Shaping a nanobody against THEM4

A surface made largely of loops, rich in charged side chains and exposed backbone, poses a chemical problem: a binder must displace water from polar groups and repay that cost through fit and new contacts. The target here, acyl-coenzyme A thioesterase THEM4, presents such a site to a nanobody. All structures and outcomes below are computed predictions, plausible but never measured.

Target sequence: MTDHTLSLQALAAPEGTCYGCGCSHPSGLHLQSHWDADGVHLVCRHSPDSTFIGWPGLVYGGLLAMLVDCHSNWTAMAYHYRNEGREPGSLPRIDCVTGTLNLTYLKPTPMGVELLLKARVEGEVGRKSRVICEVWAEDVLTVTADSVFVRVDTEKLKLKAHGQA

Starting nanobody: QVQLVESGGGLVQAGGSLRLSCAASGRTISHYTMGWFRQAPGKERESVAAISHNGKNTHYADSVKGRFTISRDNSKNTVYLQMNSLKPEDTAVYYCAAAPAYVRLRPEYYLYWGQGTQVTVSS

Folding the sequences together gives this model.
């Protein structure tokens, strides 16, 4: 994303403490999701730290699941905000939780390159939203995901959200 | 890519009205928030109005609220700005812009920009 734009996470949840994408996590990954110019996908770029090695020369597969989970969740929430004609982070907050996270590992993901995650909602945006996510290492598609994110009532999750702030 | 072309600018007396149009091509604007921005000589570009992708939500800068109306017709791939009760301080180049998110009046989130149309309001 460009130098002048805030991520969806920074706009909607600057106080967030998620290890993967929380802006305020002291040592997390601080993943950043942005709308792509095509108006369909959200994108996230991430260069894994060498400590996330799996097999020699390859990225740990569990990290790839973490990247997909966070970016896909924010893709669902971004679609919700747009569909309601609201700025990300406007009240009442839109929050989603992972319902299913289904990854297919197509090829090994090499260490030492910047990864590009591209995600979109497939079909309707509703209480359950289906998110398709791809992980690219340069021009090579290494992981696909087909996951479900469930919109939740912030009042029911108040203690958890409050404790994370 | 989305190309945006504004039209309908011109010279108008204070108190008058003008309607700007923004014709889009390349892609349908049905996925995009559309906005109007303006820049007067020697000033920073300022936000005027925004409208959500389906037209149901709008937002206006305080300086134009009640006088300007943004609207869209997705079937014509066009966005409009109706400007009433014009004042000399409305004199500026007006730009149409498109963003995938509804970020209201934050110009840094608008990805596509037209080349602008001049509006001059004389006293």
């Amino acid at each position: 994303m460009t130098d002048h734009t805030l991520s969806l996470q920074a706009l909607a949840a600057p106080e967030g403490t998620c290890y993967g994408c929380g802006c305020s996590h002291p040592s997390g990954l601080h993943l950043q999701s942005h709308w792509d110019a095509d108006g369909v996908h959200l994108v996230c770029r991430h260069s894994p730290d060498s400590t996330f090695i799996g097999w020699p020369g390859l990225v740990y597969g569990g990290l790839l699941a973490m990247l997909v989970d966070c970016h896909s969740n924010w893709t669902a929430m971004a679609y919700h905000y747009r569909n309601e004609g609201r700025e990300p982070g406007s009240l009442p907050r839109i929050d989603c939780v992972t319902g299913t996270l289904n990854l297919t590992y197509l090829k090994p993901t090499p260490m030492g390159v910047e990864l590009l995650l591209k995600a979109r909602v497939e079909g309707e945006v509703g209480r359950k939203s289906r998110v398709i996510c791809e992980v690219w290492a340069e021009d090579v598609l290494t992981v696909t995901a087909d996951s479900v994110f469930v919109r939740v009532d912030t009042e029911k999750l108040k203690l958890k959200a409050h404790g994370q702030a | 890519q989305v190309q945006l072309v504004e039209s309908g600018g011109g010279l108008v007396q204070a108190g008058g009205s003008l309607r700007l149009s923004c014709a889009a091509s390349g892609r349908t604007i049905s996925h995009y928030t559309m906005g109007w921005f303006r820049q007067a000589p020697g000033k920073e570009r300022e936000s005027v109005a925004a409208i959500s992708h389906n037209g149901k939500n709008t937002h206006y800068a305080d300086s134009v609220k009640g006088r300007f109306t943004i609207s869209r017709d997705n079937s014509k791939n066009t966005v409009y700005l109706q400007m009433n009760s014009l004042k000399p301080e409305d004199t500026a180049v007006y730009y149409c812009a498109a963003a995938p998110a509804y970020v209201r009046l934050r110009p840094e989130y608008y990805l596509y920009w037209g080349q602008g149309t001049q509006v001059t309001v004389s006293s």

Residues are numbered sequentially along each chain, without an antibody numbering scheme. Each round changes the parent, meaning the best nanobody so far.

1. Q: Should Tyr32 to Asn in CDR1 and Pro100 to Gly in CDR3 be carried forward? A: No; they are predicted to undermine binding. In the parent, Tyr32 hydrogen-bonds to the target backbone at Ala37 and Asp38, and Pro100 rests against target Trp35. The variant has no reliable placement, so blaming the lost ring or a floppier loop is only inference.

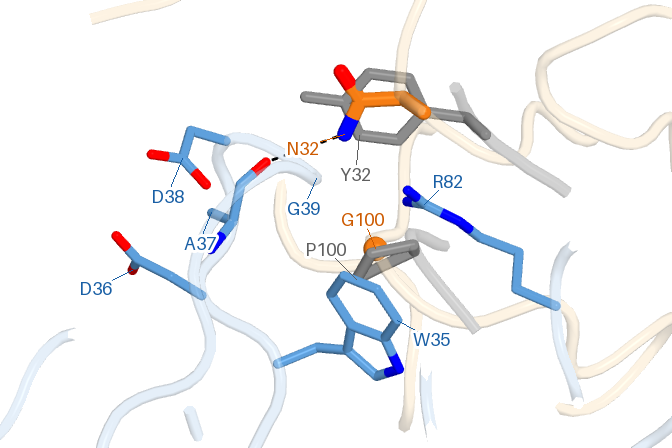
Tyr32 to Asn and Pro100 to Gly near target Trp35, Ala37 and Asp38, with old side chains gray, new ones orange and target residues blue. In every panel, a dashed line is a polar contact in that particular model; the description keeps to bonds found in a majority of the models.

2. Q: What do Asn57 to Ala in CDR2 and Arg104 to Leu in CDR3 mean for target engagement? A: Stronger engagement is predicted, and this becomes the parent. Ala57 keeps the contact with target Gly85. Arg104 lay against target Glu87, whereas Leu104 hydrogen-bonds to it through its own backbone. Shedding polar side chains may make the interface cheaper to bury, though neither change is tested alone.

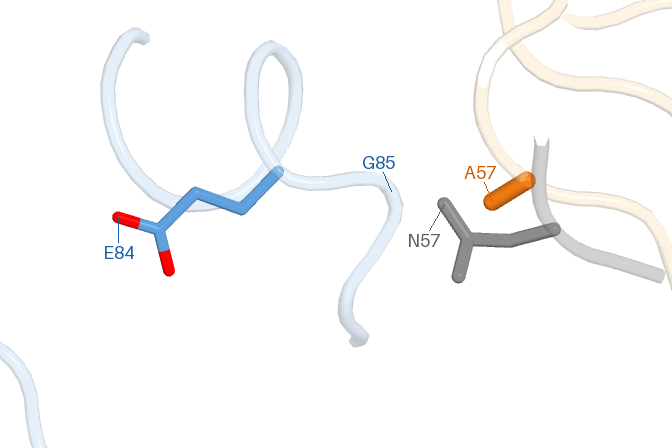
Asn57 to Ala beside target Glu84 and Gly85.

3. Q: How does His53 to Asn in CDR2, with Tyr109 to Phe in CDR3, rank against the parent? A: Far below it in predicted binding. His53 leans on target Arg82, while Tyr109 touches target Thr5 and Leu11 and hydrogen-bonds to the Leu6 backbone. The variant gives up a ring and a hydroxyl, and finds no convincing docked position.

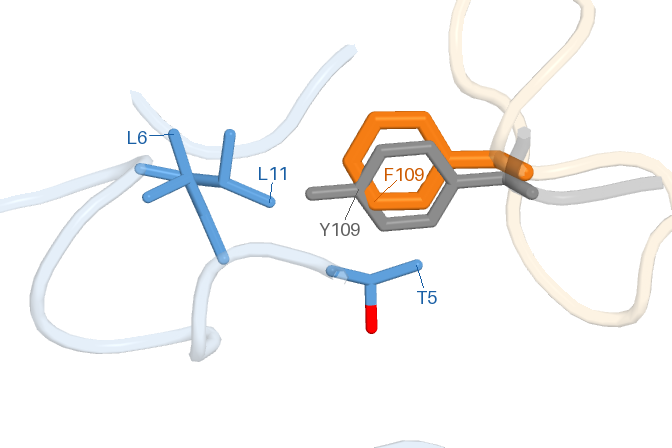
Tyr109 to Phe among target Thr5, Leu6 and Leu11.

4. Q: Ala99 to Arg and Ala101 to Gly, both in CDR3: tighter, looser or the same? A: Much tighter, as modelled, and both join the parent. Position 99 makes no lasting target contact either way, and Gly101 only grazes target Trp35 and Arg82, where alanine sat against Trp35. Nearby, binder Tyr102 leaves target Gly85 and Arg86 to settle against Trp35 and His4, hydrogen-bonding to the latter, while Leu104 loses its bond to target Glu87. The pair probably helps by reshaping the loop.

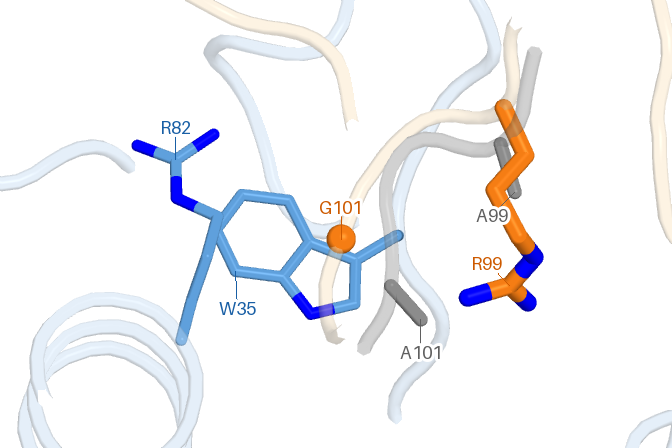
Ala99 to Arg and Ala101 to Gly with target Trp35 and Arg82.

5. Q: Are the reversions Ala57 to Asn and Gly101 to Ala worth adopting? A: No; predicted binding falls sharply. Asn57 still meets target Gly85, and Pro100 gains a backbone hydrogen bond to target Arg82. But Ala101 reclaims target Trp35 as Tyr102 loses it, and binder Val103 leaves Gly85. The added methyl may compete with the tyrosine ring.

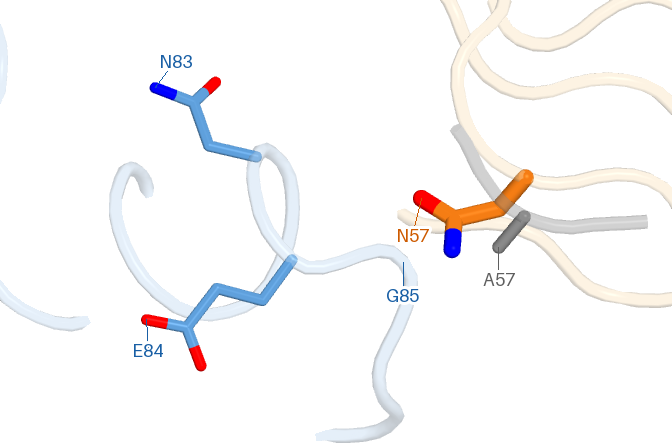
Ala57 to Asn near target Asn83, Glu84 and Gly85.

6. Q: What happens to engagement with His53 to Phe and Leu104 to Arg? A: It is expected to weaken greatly. Phe53 still touches target Arg82 and Asn83 but cannot make histidine's hydrogen bond to Asn83. Arg104 trades leucine's contact with target His4 for a salt bridge to Asp3, and Tyr102 loses target His4 and Trp35. The charge pair apparently cannot repay these losses.

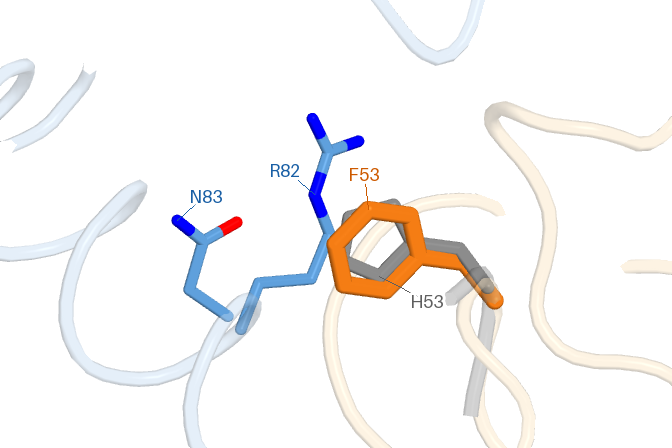
His53 to Phe beside target Arg82 and Asn83.

7. Q: Where does His53 to Tyr with Ala57 to Ile rank? A: Below the parent in computed binding. Tyr53 preserves the contacts with target Arg82 and Asn83, hydrogen bond included, and Ile57 stays against target Gly85. The contacts do not explain the drop.

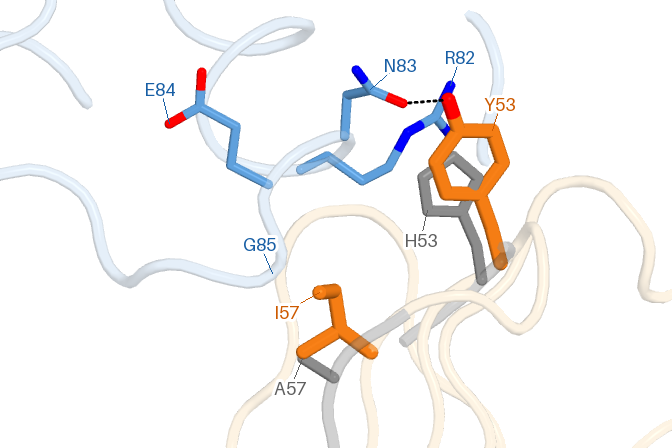
His53 to Tyr and Ala57 to Ile along target Arg82 through Gly85.

8. Q: What is the verdict on Ala57 to Arg with Arg106 to Lys in CDR3? A: Much looser binding is predicted. Arg57 adds a hydrogen bond to the target backbone at Glu84, and Tyr109 gains one at Thr2. However, Arg106 lay against target Met1 and bonded to the Thr2 backbone, whereas lysine merely brushes Met1. Arginine's flat guanidinium may suit this chain end better.

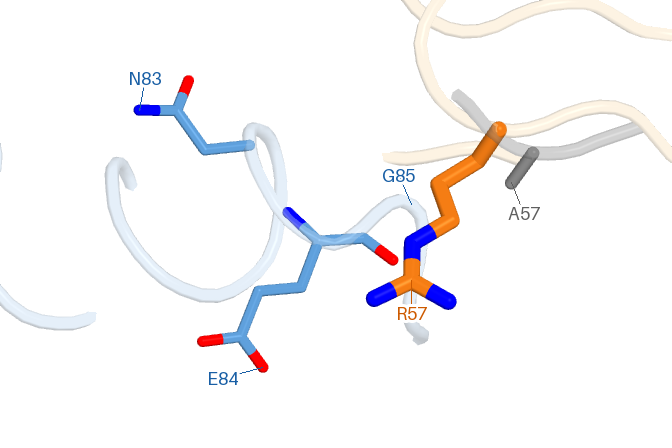
Ala57 to Arg near target Asn83, Glu84 and Gly85.

9. Q: Should Tyr32 to His and Tyr109 to Phe go forward? A: No; modelled binding suffers badly. His32 keeps the backbone bond to target Ala37 but loses Asp38 and Gly39. Phe109 touches target His4 and Thr5 without tyrosine's bond to the His4 backbone. Binder Arg27, Tyr102 and Val103 also lose contacts, suggesting a wider disturbance.

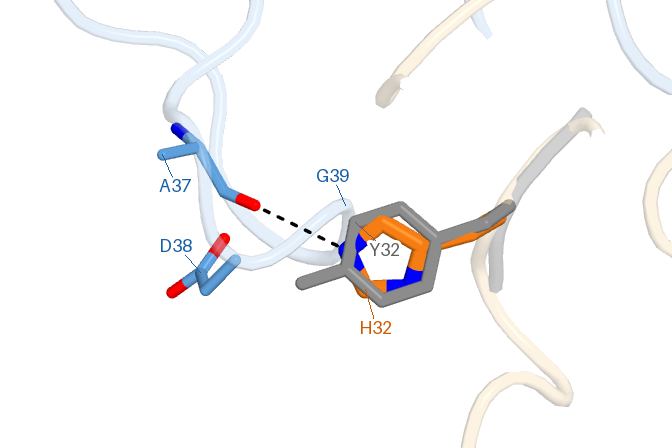
Tyr32 to His beside target Ala37, Asp38 and Gly39.

10. Q: How do His53 to Trp and Leu104 to Arg affect engagement? A: It is predicted to be far weaker. The parent uses these positions to meet target Arg82, Asn83 and His4, and the variant cannot be placed with confidence. The bulky indole or the added charge could be responsible.

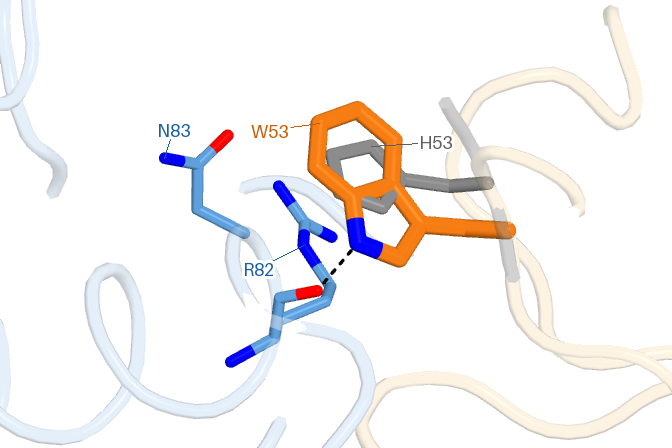
His53 to Trp beside target Arg82 and Asn83.

11. Q: How does Pro100 to Val with Leu111 to Val, both in CDR3, compare with the parent? A: Its predicted binding ranks far below. Val100 exchanges proline's contact with target Asp36 for Trp35, Ala37 and Gly39, while the shorter Val111 no longer holds Ala37. Tyr102 shifts from target Trp35 to Arg86, and Arg106 releases target Met1 and Thr2. Proline may brace the loop for its neighbours.

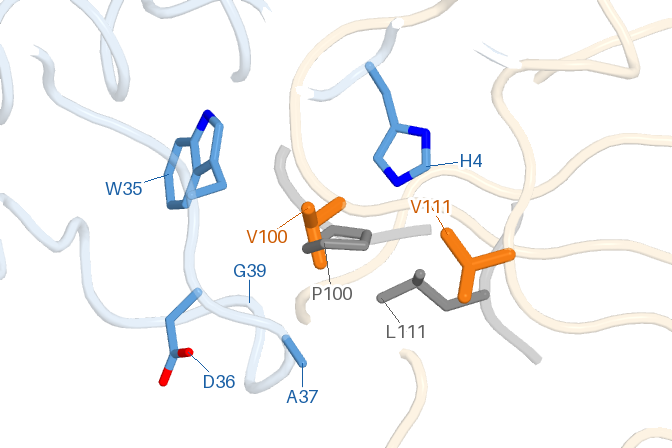
Pro100 to Val and Leu111 to Val near target Trp35, Asp36 and Ala37.

12. Q: Tyr32 to Gln and His53 to Gln: tighter, looser or the same? A: Looser, by prediction. The glutamines preserve the hydrogen bonds but lose packing against target Asp38, Gly39 and Asn83. Tyr102 gives up target His4 and Trp35 for a bond to Thr5. New links from Arg99 to target Asp3 and Pro100 to target Arg82 do not compensate, suggesting that ring packing matters here.

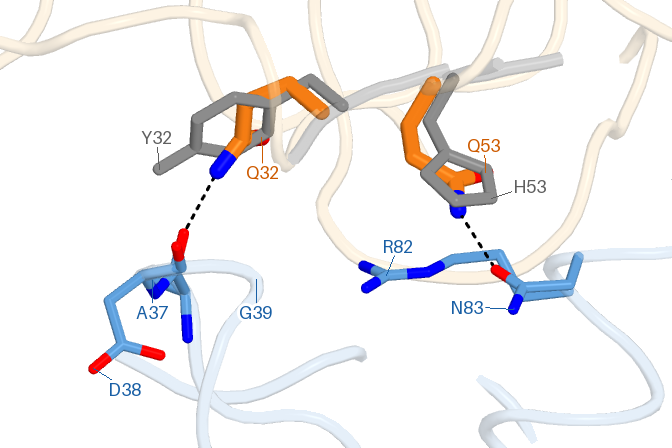
Tyr32 to Gln and His53 to Gln with target Ala37 through Gly39, Arg82 and Asn83.

13. Q: Do Pro100 to Tyr and Arg106 to Asn belong in the design? A: No; they are expected to undermine binding severely. No dependable complex emerges. Tyrosine removes proline's constraint beside target Asp36, and asparagine may lack arginine's reach toward target Met1 and Thr2.

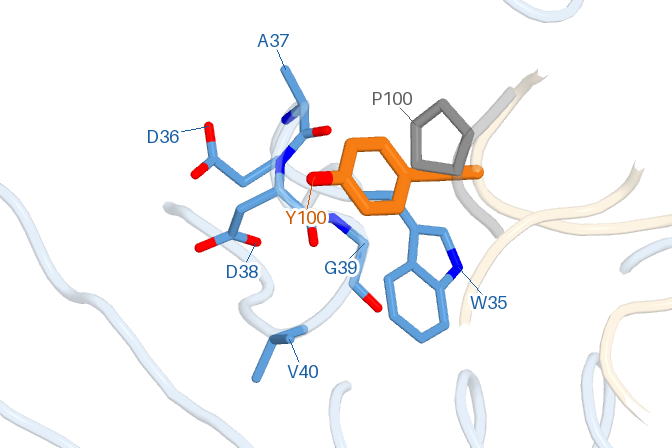
Pro100 to Tyr, laid onto the parent's pose, along target Trp35 through Val40.

14. Q: What follows for engagement from Tyr32 to Trp and Tyr102 to Phe? A: Much weaker engagement is computed, with no trustworthy binding geometry. Tryptophan may crowd target Asp38 and Gly39, while Phe102 lacks the hydroxyl that probably bonds to target His4.

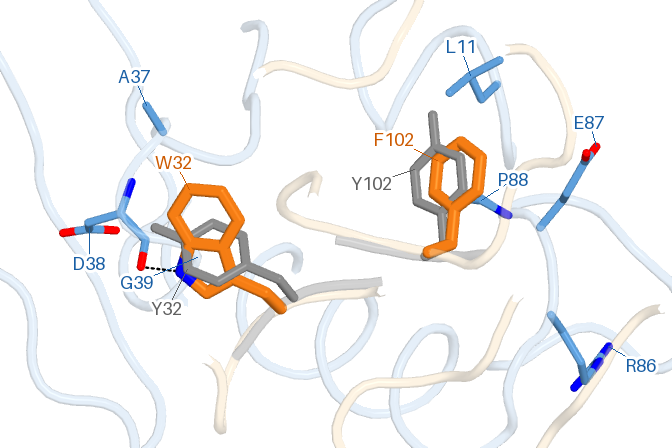
Tyr32 to Trp and Tyr102 to Phe with target Ala37 through Gly39 and Arg86 through Pro88.

15. Q: Where does Arg106 to Leu with Tyr112 to Leu in CDR3 stand? A: Far below the parent in modelled binding. Leu106 loses target Met1 and Thr2 and only skims His4, while Leu112 drops the bond to the target's Ala37 backbone. Binder Arg27 and Val103 lose contacts too. These backbone sites seem to need polar side chains.

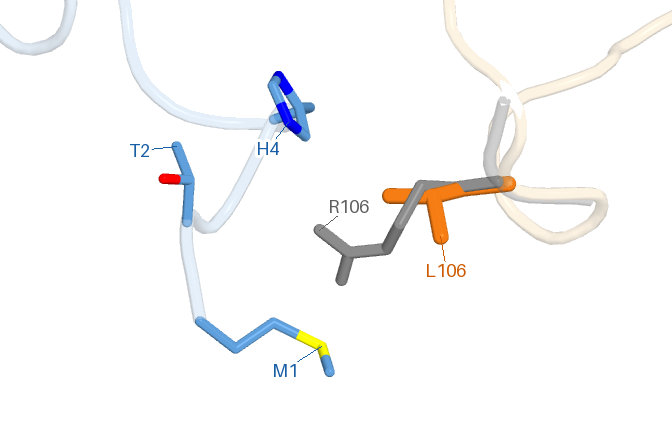
Arg106 to Leu near target Met1, Thr2 and His4.

16. Q: What is the verdict on Tyr32 to Phe and Thr33 to Ala in CDR1? A: Tighter binding is predicted, and both are kept. Phe32 gives up the backbone bonds to target Ala37 and Asp38 yet stays against Asp38 and Gly39. Position 33 has no persistent target contact before or after. The six-membered ring may matter more than its hydroxyl, though Ala33 could contribute indirectly.

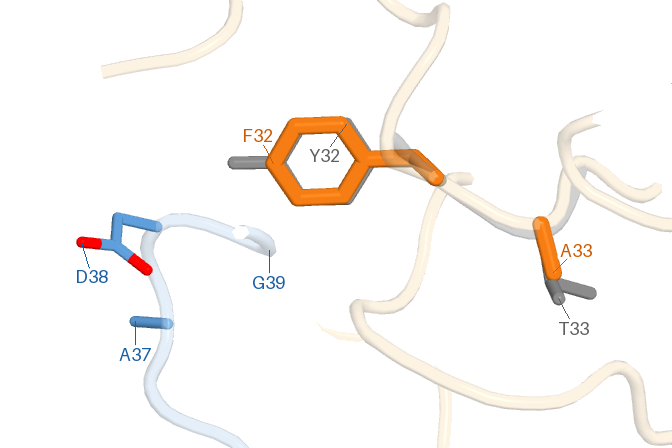
Tyr32 to Phe and Thr33 to Ala with target Ala37, Asp38 and Gly39.

The best design carries Phe32, Ala33, Ala57, Arg99, Gly101 and Leu104, and is predicted to bind far better than the start.

Final nanobody: QVQLVESGGGLVQAGGSLRLSCAASGRTISHFAMGWFRQAPGKERESVAAISHNGKATHYADSVKGRFTISRDNSKNTVYLQMNSLKPEDTAVYYCAARPGYVLLRPEYYLYWGQGTQVTVSS

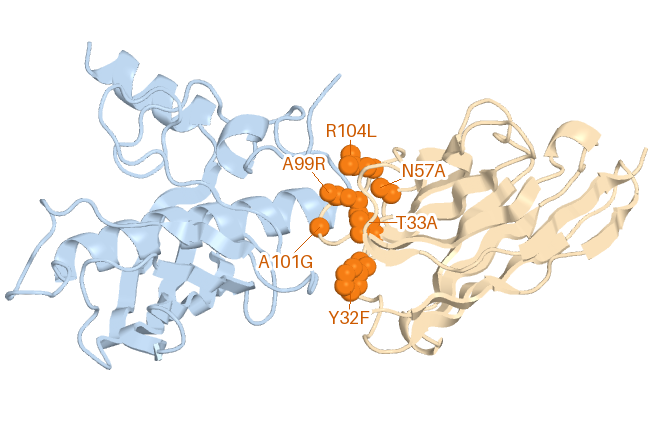
The final complex, with target pale blue, binder pale orange and side chains that differ from the start as orange spheres.

The predictions favor closely fitted rings on the binder: Phe32 against target Asp38 and Gly39, His53 against target Arg82 and bonded to Asn83, and Tyr102 among target His4, Trp35, Glu87 and Pro88. They favor Arg106, Tyr109 and Tyr112 for hydrogen bonds to target backbone, and leucines at 104 and 111 for packing. Small Ala57 suits target Gly85, while Arg99, Pro100 and Gly101 may together shape CDR3.

Because the changes come in pairs, individual preferences remain inferences. Still, the predictions discourage replacing His53, Pro100 or Arg106, enlarging positions 57 or 101, and gaining a salt bridge at the expense of Tyr102's packing.